# Antibody Fv variants against a UPF0033 domain-containing protein

A leucine just after a cysteine-proline pair, where a loop gave way to a helix, marked the centre of the site. The target was a UPF0033 domain-containing protein from Alphaproteobacteria, and the binder was an antibody Fv. All structures and binding outcomes here were computed, not measured.

Target sequence: MTESPDLRLDLRGLRCPLPVLRLEATLRAAAPGTRIELSTDDPLAKIDIPHAARQGGHECRCLIDGEVCVFEVTKAEGAP

Starting design: VH: QITLKESGPTLVKPTQTLTLTCTFSGFSLTTRYIGVSWIRQPPGKALEWLASIYWIDSKLYNPSLKSRLTVTKDTSKNQVVLTMTNMDPVDTATYYCARLDEFYFDYWGQGTLVTVSS VL: DIQMTQSPSSLSTSVGDRVTITCRASQDIIIYLAWYQQKPGKAPKLLIYDATNLQSGVASRFSGSGSGTDFTFTISSLQPEDVATYFCQQDDYLPWTFGQGTKLEIK

A model of the two together, with the target as the first chain:
């Protein structure tokens, strides 16, 4: 079961580029396979988060798509 | 060696517009994650963040001052410019520019005191 | 806005002593707190980021701890060159806000 994330990241109230910067910093510190659940209410981050995660080779799933979006990002094996 | 220096007027009359220039060296605003911020400190009071501009030209403003602030950059000149309209004596402060590395102000200029009085 | 309250506002102690400064946030900021040092007449210097991480080139006698709303900055053995004002700053939510500072002096 993958209901519980390893980390929760509340990025509401932050605006471009801060949500992506916070995610990327969290991913650099995380062990491979770590699942991060993050929330954002920045319209630009809703596009930028999946893009940044996938550019880094990580999996990204949109769990909730609304005024607040929730994503699950899983750090790829072998990513730095 | 990373350095930043603030320049502009040191005395401004109420209602006037303040324009400050941050000239920096040792880094580029084209580098990913890098930005420049403006922070001020009124005499005897806490530091107050004003505005930031990142490598991708994204701009962030303190909401309480957003209507009065504009931040711009010229990457070819290694300069960032802050404009603050409708100055008031309560805006008297030392104004700093600082390098922003993601979320942290890791290098600061020496600051410039701006006095607003009649 | 998140208010950052530092304690004490000033402190006078001896070389070699352990120094502790606290910072309290008005809301949960997780670990998103930095500590700065500002010597008289000089620009601030970043010491610690993300509550506990020592900035490159900063002496190991400096450390930080805490999460949530209560954070602590420690100098394990005070040196003469540590005379300064110390500030905390949160970077969890906009606007970014600073503590009022703690002035540290040596007896």
């Amino acid at each position: 079961m993958t209901e519980s994330p390893d980390l929760r990241l509340d990025l509401r109230g932050l605006r471009c580029p801060l949500p992506v910067l916070r995610l990327e910093a969290t991913l650099r510190a995380a062990a491979p396979g770590t699942r991060i659940e993050l929330s954002t209410d920045d319209p630009l981050a809703k596009i930028d988060i999946p893009h940044a995660a996938r550019q880094g080779g990580h999996e990204c799933r949109c769990l909730i798509d609304g005024e607040v979006c929730v994503f699950e990002v899983t750090k790829a094996e072998g990513a730095p | 060696q990373i350095t930043l220096k603030e320049s502009g007027p040191t005395l401004v009359k109420p209602t006037q517009t303040l324009t400050l220039t941050c000239t920096f060296s040792g880094f580029s605003l084209t580098t990913r994650y890098i930005g420049v911020s403006w922070i001020r400190q009124p005499p005897g009071k806490a530091l107050e963040w004003l505005a930031s501009i990142y490598w991708i030209d994204s701009k962030l403003y303190n909401p309480s001052l957003k209507s009065r602030l504009t931040v711009t950059k010229d990457t070819s000149k290694n300069q960032v410019v802050l404009t603050m309209t409708n100055m008031d004596p309560v805006d008297t402060a030392t104004y700093y520019c600082a390098r922003l590395d993601e979320f942290y102000f890791d290098y600061w200029g020496q600051g410039t005191l701006v006095t607003v009085s009649s | 806005d998140i208010q950052m309250t530092q304690s004490p506002s000033s402190l006078s102690t001896s070389v070699g002593d352990r120094v502790t400064i606290t910072c309290r946030a008005s809301q949960d900021i997780i670990i998103y707190l930095a500590w700065y040092q500002q010597k008289p007449g000089k620009a601030p210097k970043l010491l610690i980021y993300d509550a506990t991480n020592l900035q490159s080139g900063v002496a190991s006698r400096f450390s930080g701890s805490g999460s949530g709303t209560d954070f602590t900055f420690t100098i394990s053995s005070l040196q003469p060159e540590d005379v300064a004002t110390y500030f905390c700053q949160q970077d969890d939510y906009l606007p970014w806000t600073f503590g009022q500072g703690t002035k540290l002096e040596i007896k």

Numbering ran sequentially along each chain, without an antibody numbering scheme. Binder residues are marked VH or VL, and unmarked residues belong to the target. Each design was built on and compared with the template, the best design up to that point.

In the starting model, hydrophobic side chains from both binder chains gathered around the target's Pro17, Leu18 and Leu21. Salt bridges joined VL Asp91 to Arg22, VH Arg32 to Glu24, and VH Glu102 to Arg28.

## 1. VH Ser58 to Thr and VH Phe103 to Val

Changing VH Ser58 to Thr and VH Phe103 to Val was likely a large setback. In the template, the CDR-H2 serine lay against Cys16, and the CDR-H3 phenylalanine spanned Leu18, Leu21 and Arg22. The variant could not be placed reliably on the target, so its contacts were unknown. Valine may have been too short to replace the ring, but neither change was made alone. The starting design remained the template.

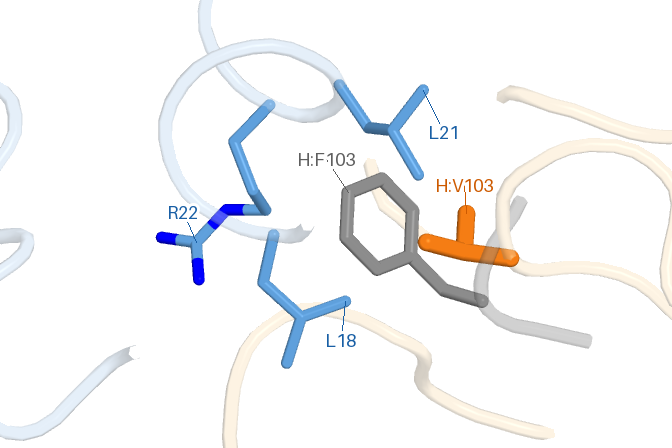
VH Phe103 to Val beside target Leu18, Leu21 and Arg22, with the old side chain gray, the new one orange and target residues blue. Each close-up shows one of several predicted models, with close polar atoms joined by dashes; the text goes by what most predictions agree on, which may be fewer bonds.

## 2. VL Tyr93 to Lys

The predicted outcome of changing VL Tyr93 to Lys was a gain in binding. This CDR-L3 tyrosine had only grazed Arg12 and Leu14, whereas lysine hydrogen-bonded to the backbone of Asp10 and Arg12. Its flexible chain probably brought a charged donor to carbonyl oxygens that the rigid ring could not engage. This design became the template.

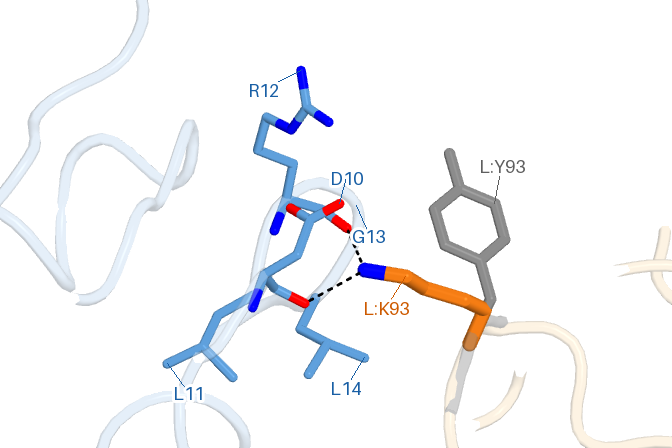
VL Tyr93 to Lys beside target Asp10, Arg12 and Leu14.

## 3. VL Lys93 to Arg

With VL Lys93 changed to Arg, the binder was expected to bind about as tightly. Arginine kept both backbone hydrogen bonds, rested against Asp10 and formed a salt bridge with it. The additions brought no evident benefit, perhaps because pairing charges costs them favorable contact with water. Lysine stayed.

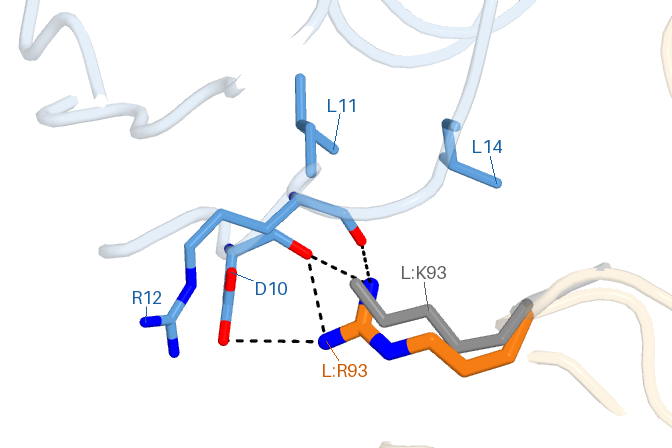
VL Lys93 to Arg near target Asp10 and Arg12.

## 4. VH Tyr33 to Trp

Changing VH Tyr33 to Trp weakened predicted binding. Both residues at this CDR-H1 position lay against Leu21 and hydrogen-bonded to Glu24, so the contacts did not explain the loss. The larger ring may have been harder to accommodate, and the change was dropped.

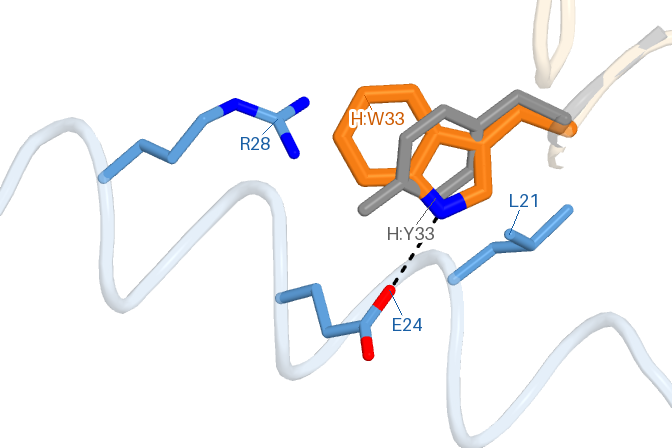
VH Tyr33 to Trp beside target Leu21, Glu24 and Arg28.

## 5. VL Leu94 to Phe and VL Trp96 to Phe

Once VL Leu94 and VL Trp96 were both changed to Phe, the modelled binder held the target far more loosely. Both original CDR-L3 residues had touched Leu18. Afterwards, VL Phe94 leaned on Leu14 instead, VL Phe96 made no lasting contact, and VL Lys93 lost its hydrogen bond to the Arg12 backbone. Uncovering Leu18 was a plausible cause, though the blame could not be divided. Neither change was kept.

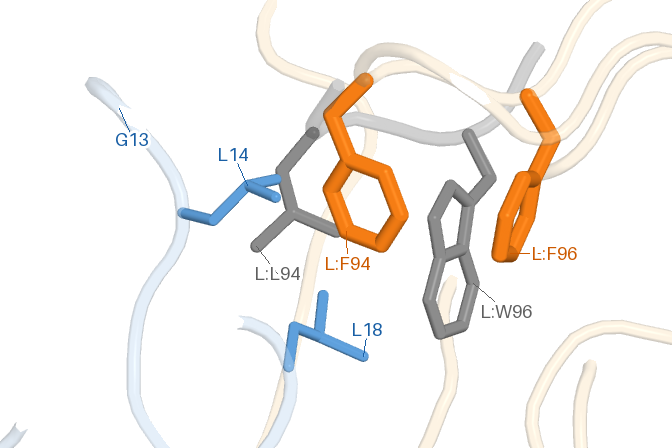
VL Leu94 to Phe and VL Trp96 to Phe with target Gly13, Leu14 and Leu18.

## 6. VH Leu60 to Tyr and VH Glu102 to Gln

Changing VH Leu60 to Tyr and VH Glu102 to Gln was likely a major setback. The CDR-H2 leucine had touched Arg15 and Leu18. Tyrosine kept both, reached Pro17 and hydrogen-bonded to the backbone of Arg15 and Cys16. In CDR-H3, glutamine reduced the Arg28 salt bridge to a hydrogen bond.

Elsewhere, new hydrogen bonds linked VH Ser58 to the Cys16 backbone and VL Tyr32 to Thr26, but VL Lys93 lost its bond to Arg12 and VL Trp96 left Leu18. The losses may have outweighed the new polar contacts. The template stood.

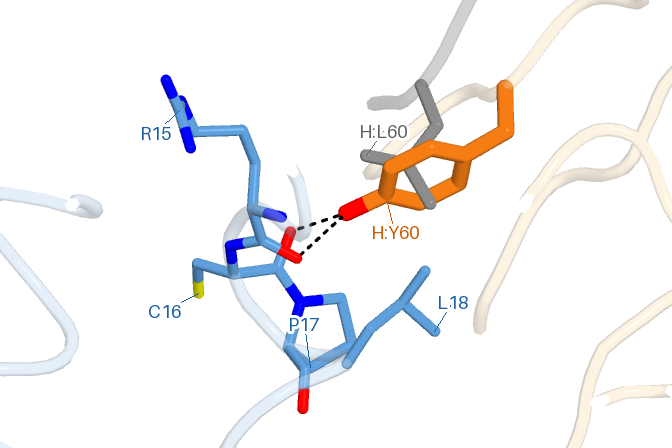
VH Leu60 to Tyr beside target Arg15, Cys16, Pro17 and Leu18.

## 7. VH Tyr33 to Gly and VH Tyr54 to Phe

The computed outcome of changing VH Tyr33 to Gly and VH Tyr54 to Phe was a gain in binding. Glycine gave up the Glu24 hydrogen bond and only brushed Leu21. In CDR-H2, phenylalanine kept Pro17 and Leu18 but lost Leu21. Meanwhile VH Glu102 settled against Leu21, VL Leu94 reached Leu14, and VH Ser58 hydrogen-bonded to the Cys16 backbone.

Removing a bulky ring and a hydroxyl may have let the loops sit better on this nonpolar patch, though neither change could be credited alone. Both entered the template.

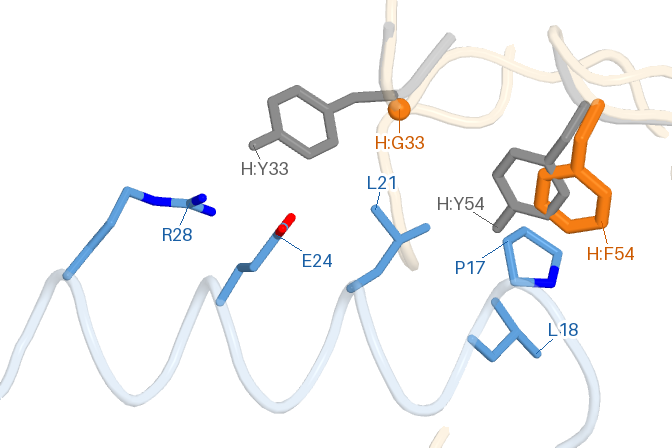
VH Tyr54 to Phe and VH Tyr33 to Gly with target Pro17, Leu18, Leu21 and Glu24.

## 8. VH Phe54 to Trp

With VH Phe54 changed to Trp, binding was expected to be about as tight as before. The larger ring added Leu21 to its contacts with Pro17 and Leu18, and VH Ser58 pressed against Cys16, but VL Asp91 lost its salt bridge to Arg22. These effects may have cancelled. Phenylalanine was retained.

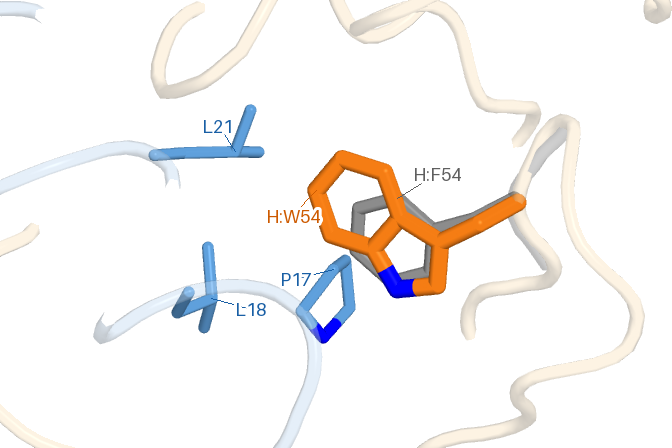
VH Phe54 to Trp beside target Pro17, Leu18 and Leu21.

## 9. VL Trp96 to Met

Changing VL Trp96 to Met left predicted binding essentially unchanged. Tryptophan had rested against Leu18, while methionine scarcely reached it. Close packing from this position therefore seemed dispensable, at least with VL Leu94 in place. The template kept tryptophan.

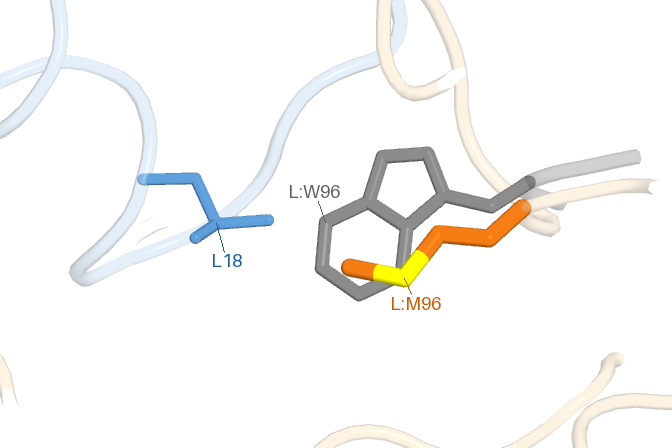
VL Trp96 to Met near target Leu18.

## 10. VH Phe54 to Pro and VH Phe103 to Met

Once VH Phe54 was changed to Pro and VH Phe103 to Met, the binder was predicted to bind far more loosely. Proline touched Leu21 in place of Pro17 and Leu18, and methionine kept Leu21 and Arg22 but lost Leu18.

The binder also moved on the target. VH Trp55 traded Pro17 for Glu24, VH Arg32 pressed against Glu24, VH Ser58 exchanged its Cys16 hydrogen bond for contact with Pro17, and VH Glu102 left Leu21. Losing both rings around Leu18 probably unseated the interface, and proline may also have strained its loop. Both changes were discarded.

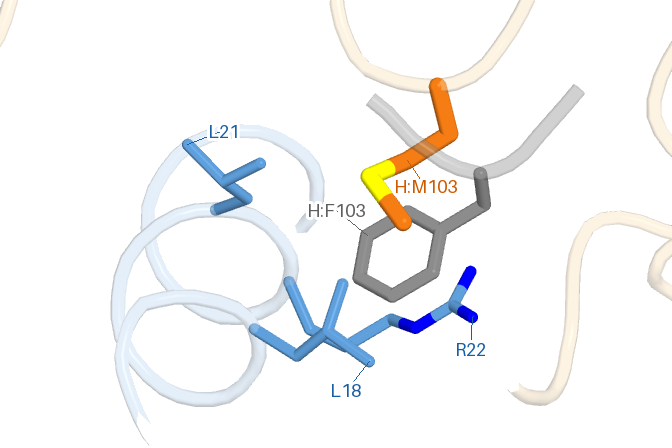
VH Phe103 to Met beside target Leu18, Leu21 and Arg22.

## 11. VH Ser58 to Ile and VL Tyr32 to Gln

Changing VH Ser58 to Ile and VL Tyr32 to Gln was likely a setback. Isoleucine touched Cys16 but lacked the hydroxyl that had bonded to its backbone. In CDR-L1, glutamine still lay against Arg22, without the aromatic face that tyrosine can offer a positive charge. Either difference could have mattered, and neither change was carried forward.

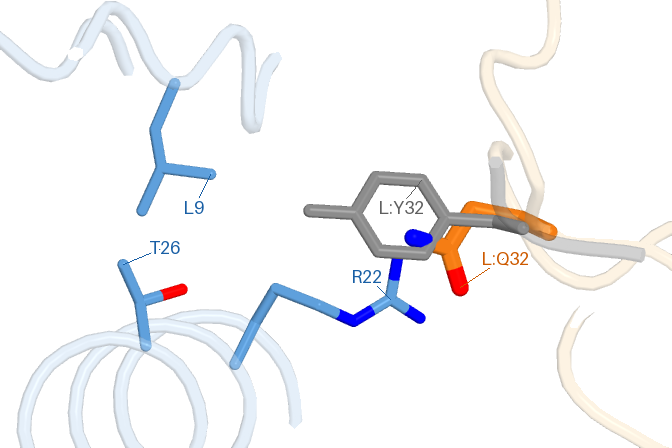
VL Tyr32 to Gln near target Leu9, Arg22 and Thr26.

## 12. VH Phe103 to Asp

The predicted outcome of changing VH Phe103 to Asp was a loss of binding. Aspartate formed a salt bridge with Arg22 but surrendered the ring's packing against Leu18, Leu21 and Arg22. This single change suggested that covering the leucines was worth more than another charge pair with the arginine. Phenylalanine stayed.

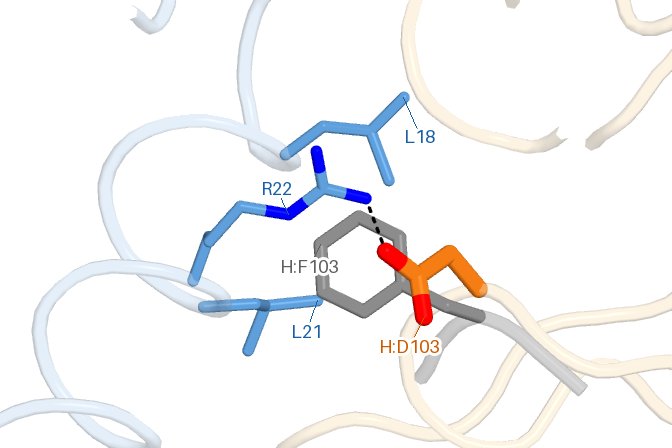
VH Phe103 to Asp beside target Leu18, Leu21 and Arg22.

## 13. VH Arg32 to Lys

With VH Arg32 changed to Lys, the binder was expected to hold on about as tightly. Both side chains formed a salt bridge from CDR-H1 to Glu24, so either positive group appeared to serve. The template kept arginine.

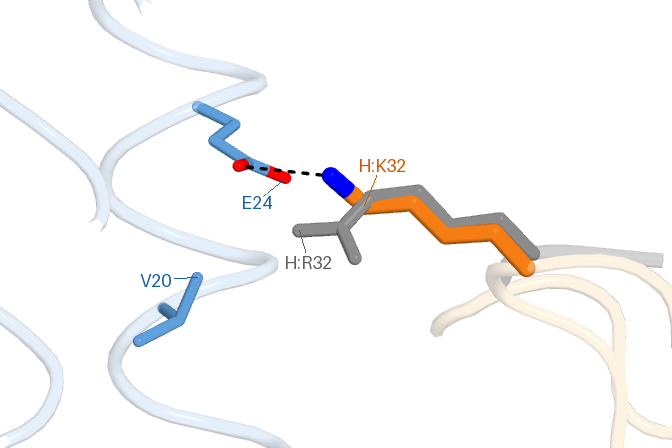
VH Arg32 to Lys near target Val20 and Glu24.

## 14. VH Glu102 to Gly

Changing VH Glu102 to Gly left computed binding much as it was. Glycine lost the Arg28 salt bridge and the packing against Leu21, only skimming that residue and Leu18, while neighbouring VH Phe103 gained Leu14. Either the salt bridge contributed little or the new contact compensated. Glutamate was retained.

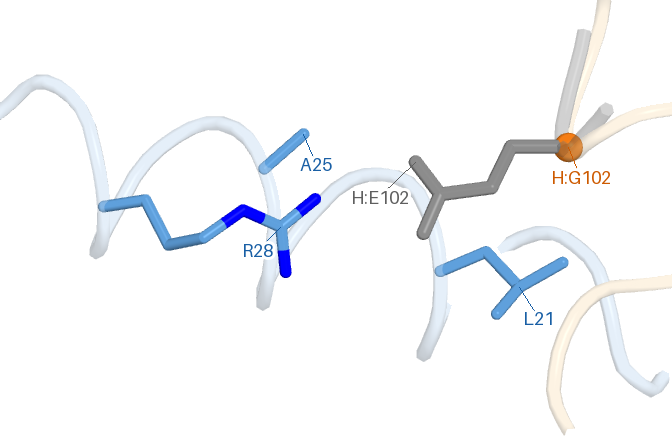
VH Glu102 to Gly near target Leu21, Ala25 and Arg28.

## 15. VH Tyr104 to Leu

Once VH Tyr104 was changed to Leu, the modelled binder held the target more tightly. Neither residue at this CDR-H3 position made a lasting target contact, but the adjacent VH Phe103 now reached Leu14. The effect was presumably indirect, perhaps through loop shape. The same contact had appeared in design 14 without a net gain, so it was at most a tentative explanation. This design became the template.

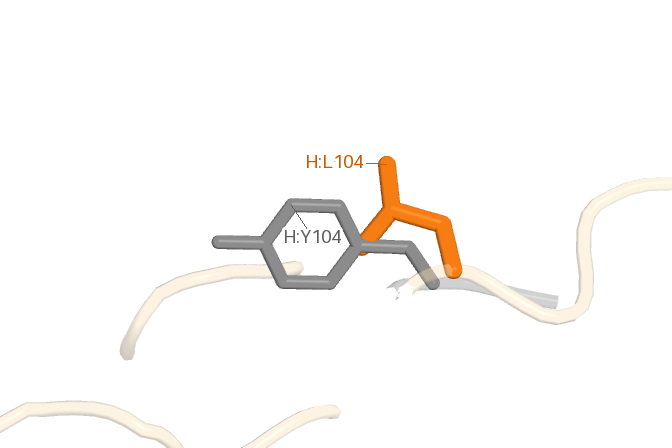
VH Tyr104 to Leu, with no target residue near enough to be drawn.

## 16. VH Ser58 to Glu

Changing VH Ser58 to Glu was likely a wash. In this template, serine made only glancing contact with Cys16 and Pro17. Glutamate lay against Cys16 but found no partner for its charge, which may explain why it added little. Serine stayed.

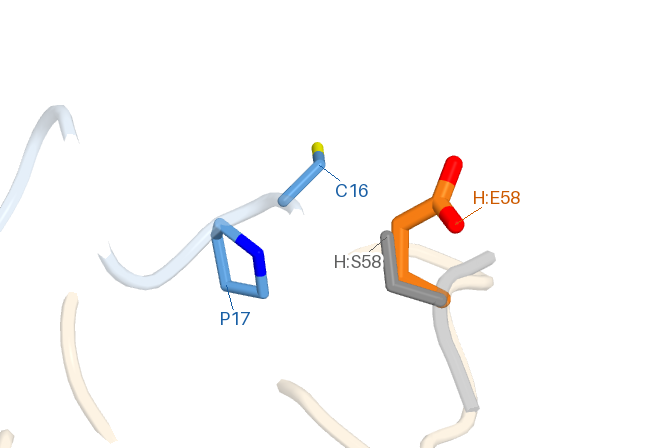
VH Ser58 to Glu beside target Cys16 and Pro17.

## The final design and what the predictions favored

Design 15 was the best overall, with a confidently modelled interface and far better predicted binding than the start. It carried VH Tyr33 to Gly, VH Tyr54 to Phe, VH Tyr104 to Leu and VL Tyr93 to Lys.

Final design: VH: QITLKESGPTLVKPTQTLTLTCTFSGFSLTTRGIGVSWIRQPPGKALEWLASIFWIDSKLYNPSLKSRLTVTKDTSKNQVVLTMTNMDPVDTATYYCARLDEFLFDYWGQGTLVTVSS VL: DIQMTQSPSSLSTSVGDRVTITCRASQDIIIYLAWYQQKPGKAPKLLIYDATNLQSGVASRFSGSGSGTDFTFTISSLQPEDVATYFCQQDDKLPWTFGQGTKLEIK

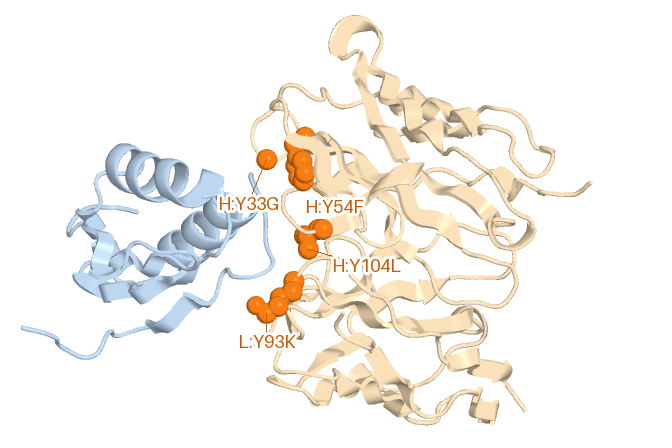
The whole final complex, with the target pale blue, the binder pale orange and side chains that differ from the start as orange spheres.

The predictions favored a hydrophobic enclosure for Pro17, Leu18 and Leu21, built from VH Phe54, VH Trp55, VH Ile56, VH Leu60, VH Phe103, VL Leu94 and VL Trp96. Phenylalanine suited VH 103, either phenylalanine or tryptophan suited VH 54, and VL 96 tolerated methionine.

Around that core, they favored a long, positive hydrogen-bond donor at VL 93, facing Asp10 and the Arg12 backbone. VL Asp91, VL Asp92 and VL Tyr32 held Arg22, and either arginine or lysine at VH 32 paired with Glu24. The Arg28 salt bridge appeared optional. Smaller residues than tyrosine were favored at VH 104 and, together with VH Phe54, at VH 33.

The predictions argued against tryptophan at VH 33, against aspartate at VH 103, and against changes that stripped several side chains from Leu18 or traded its hydrophobic cover for extra polar contacts.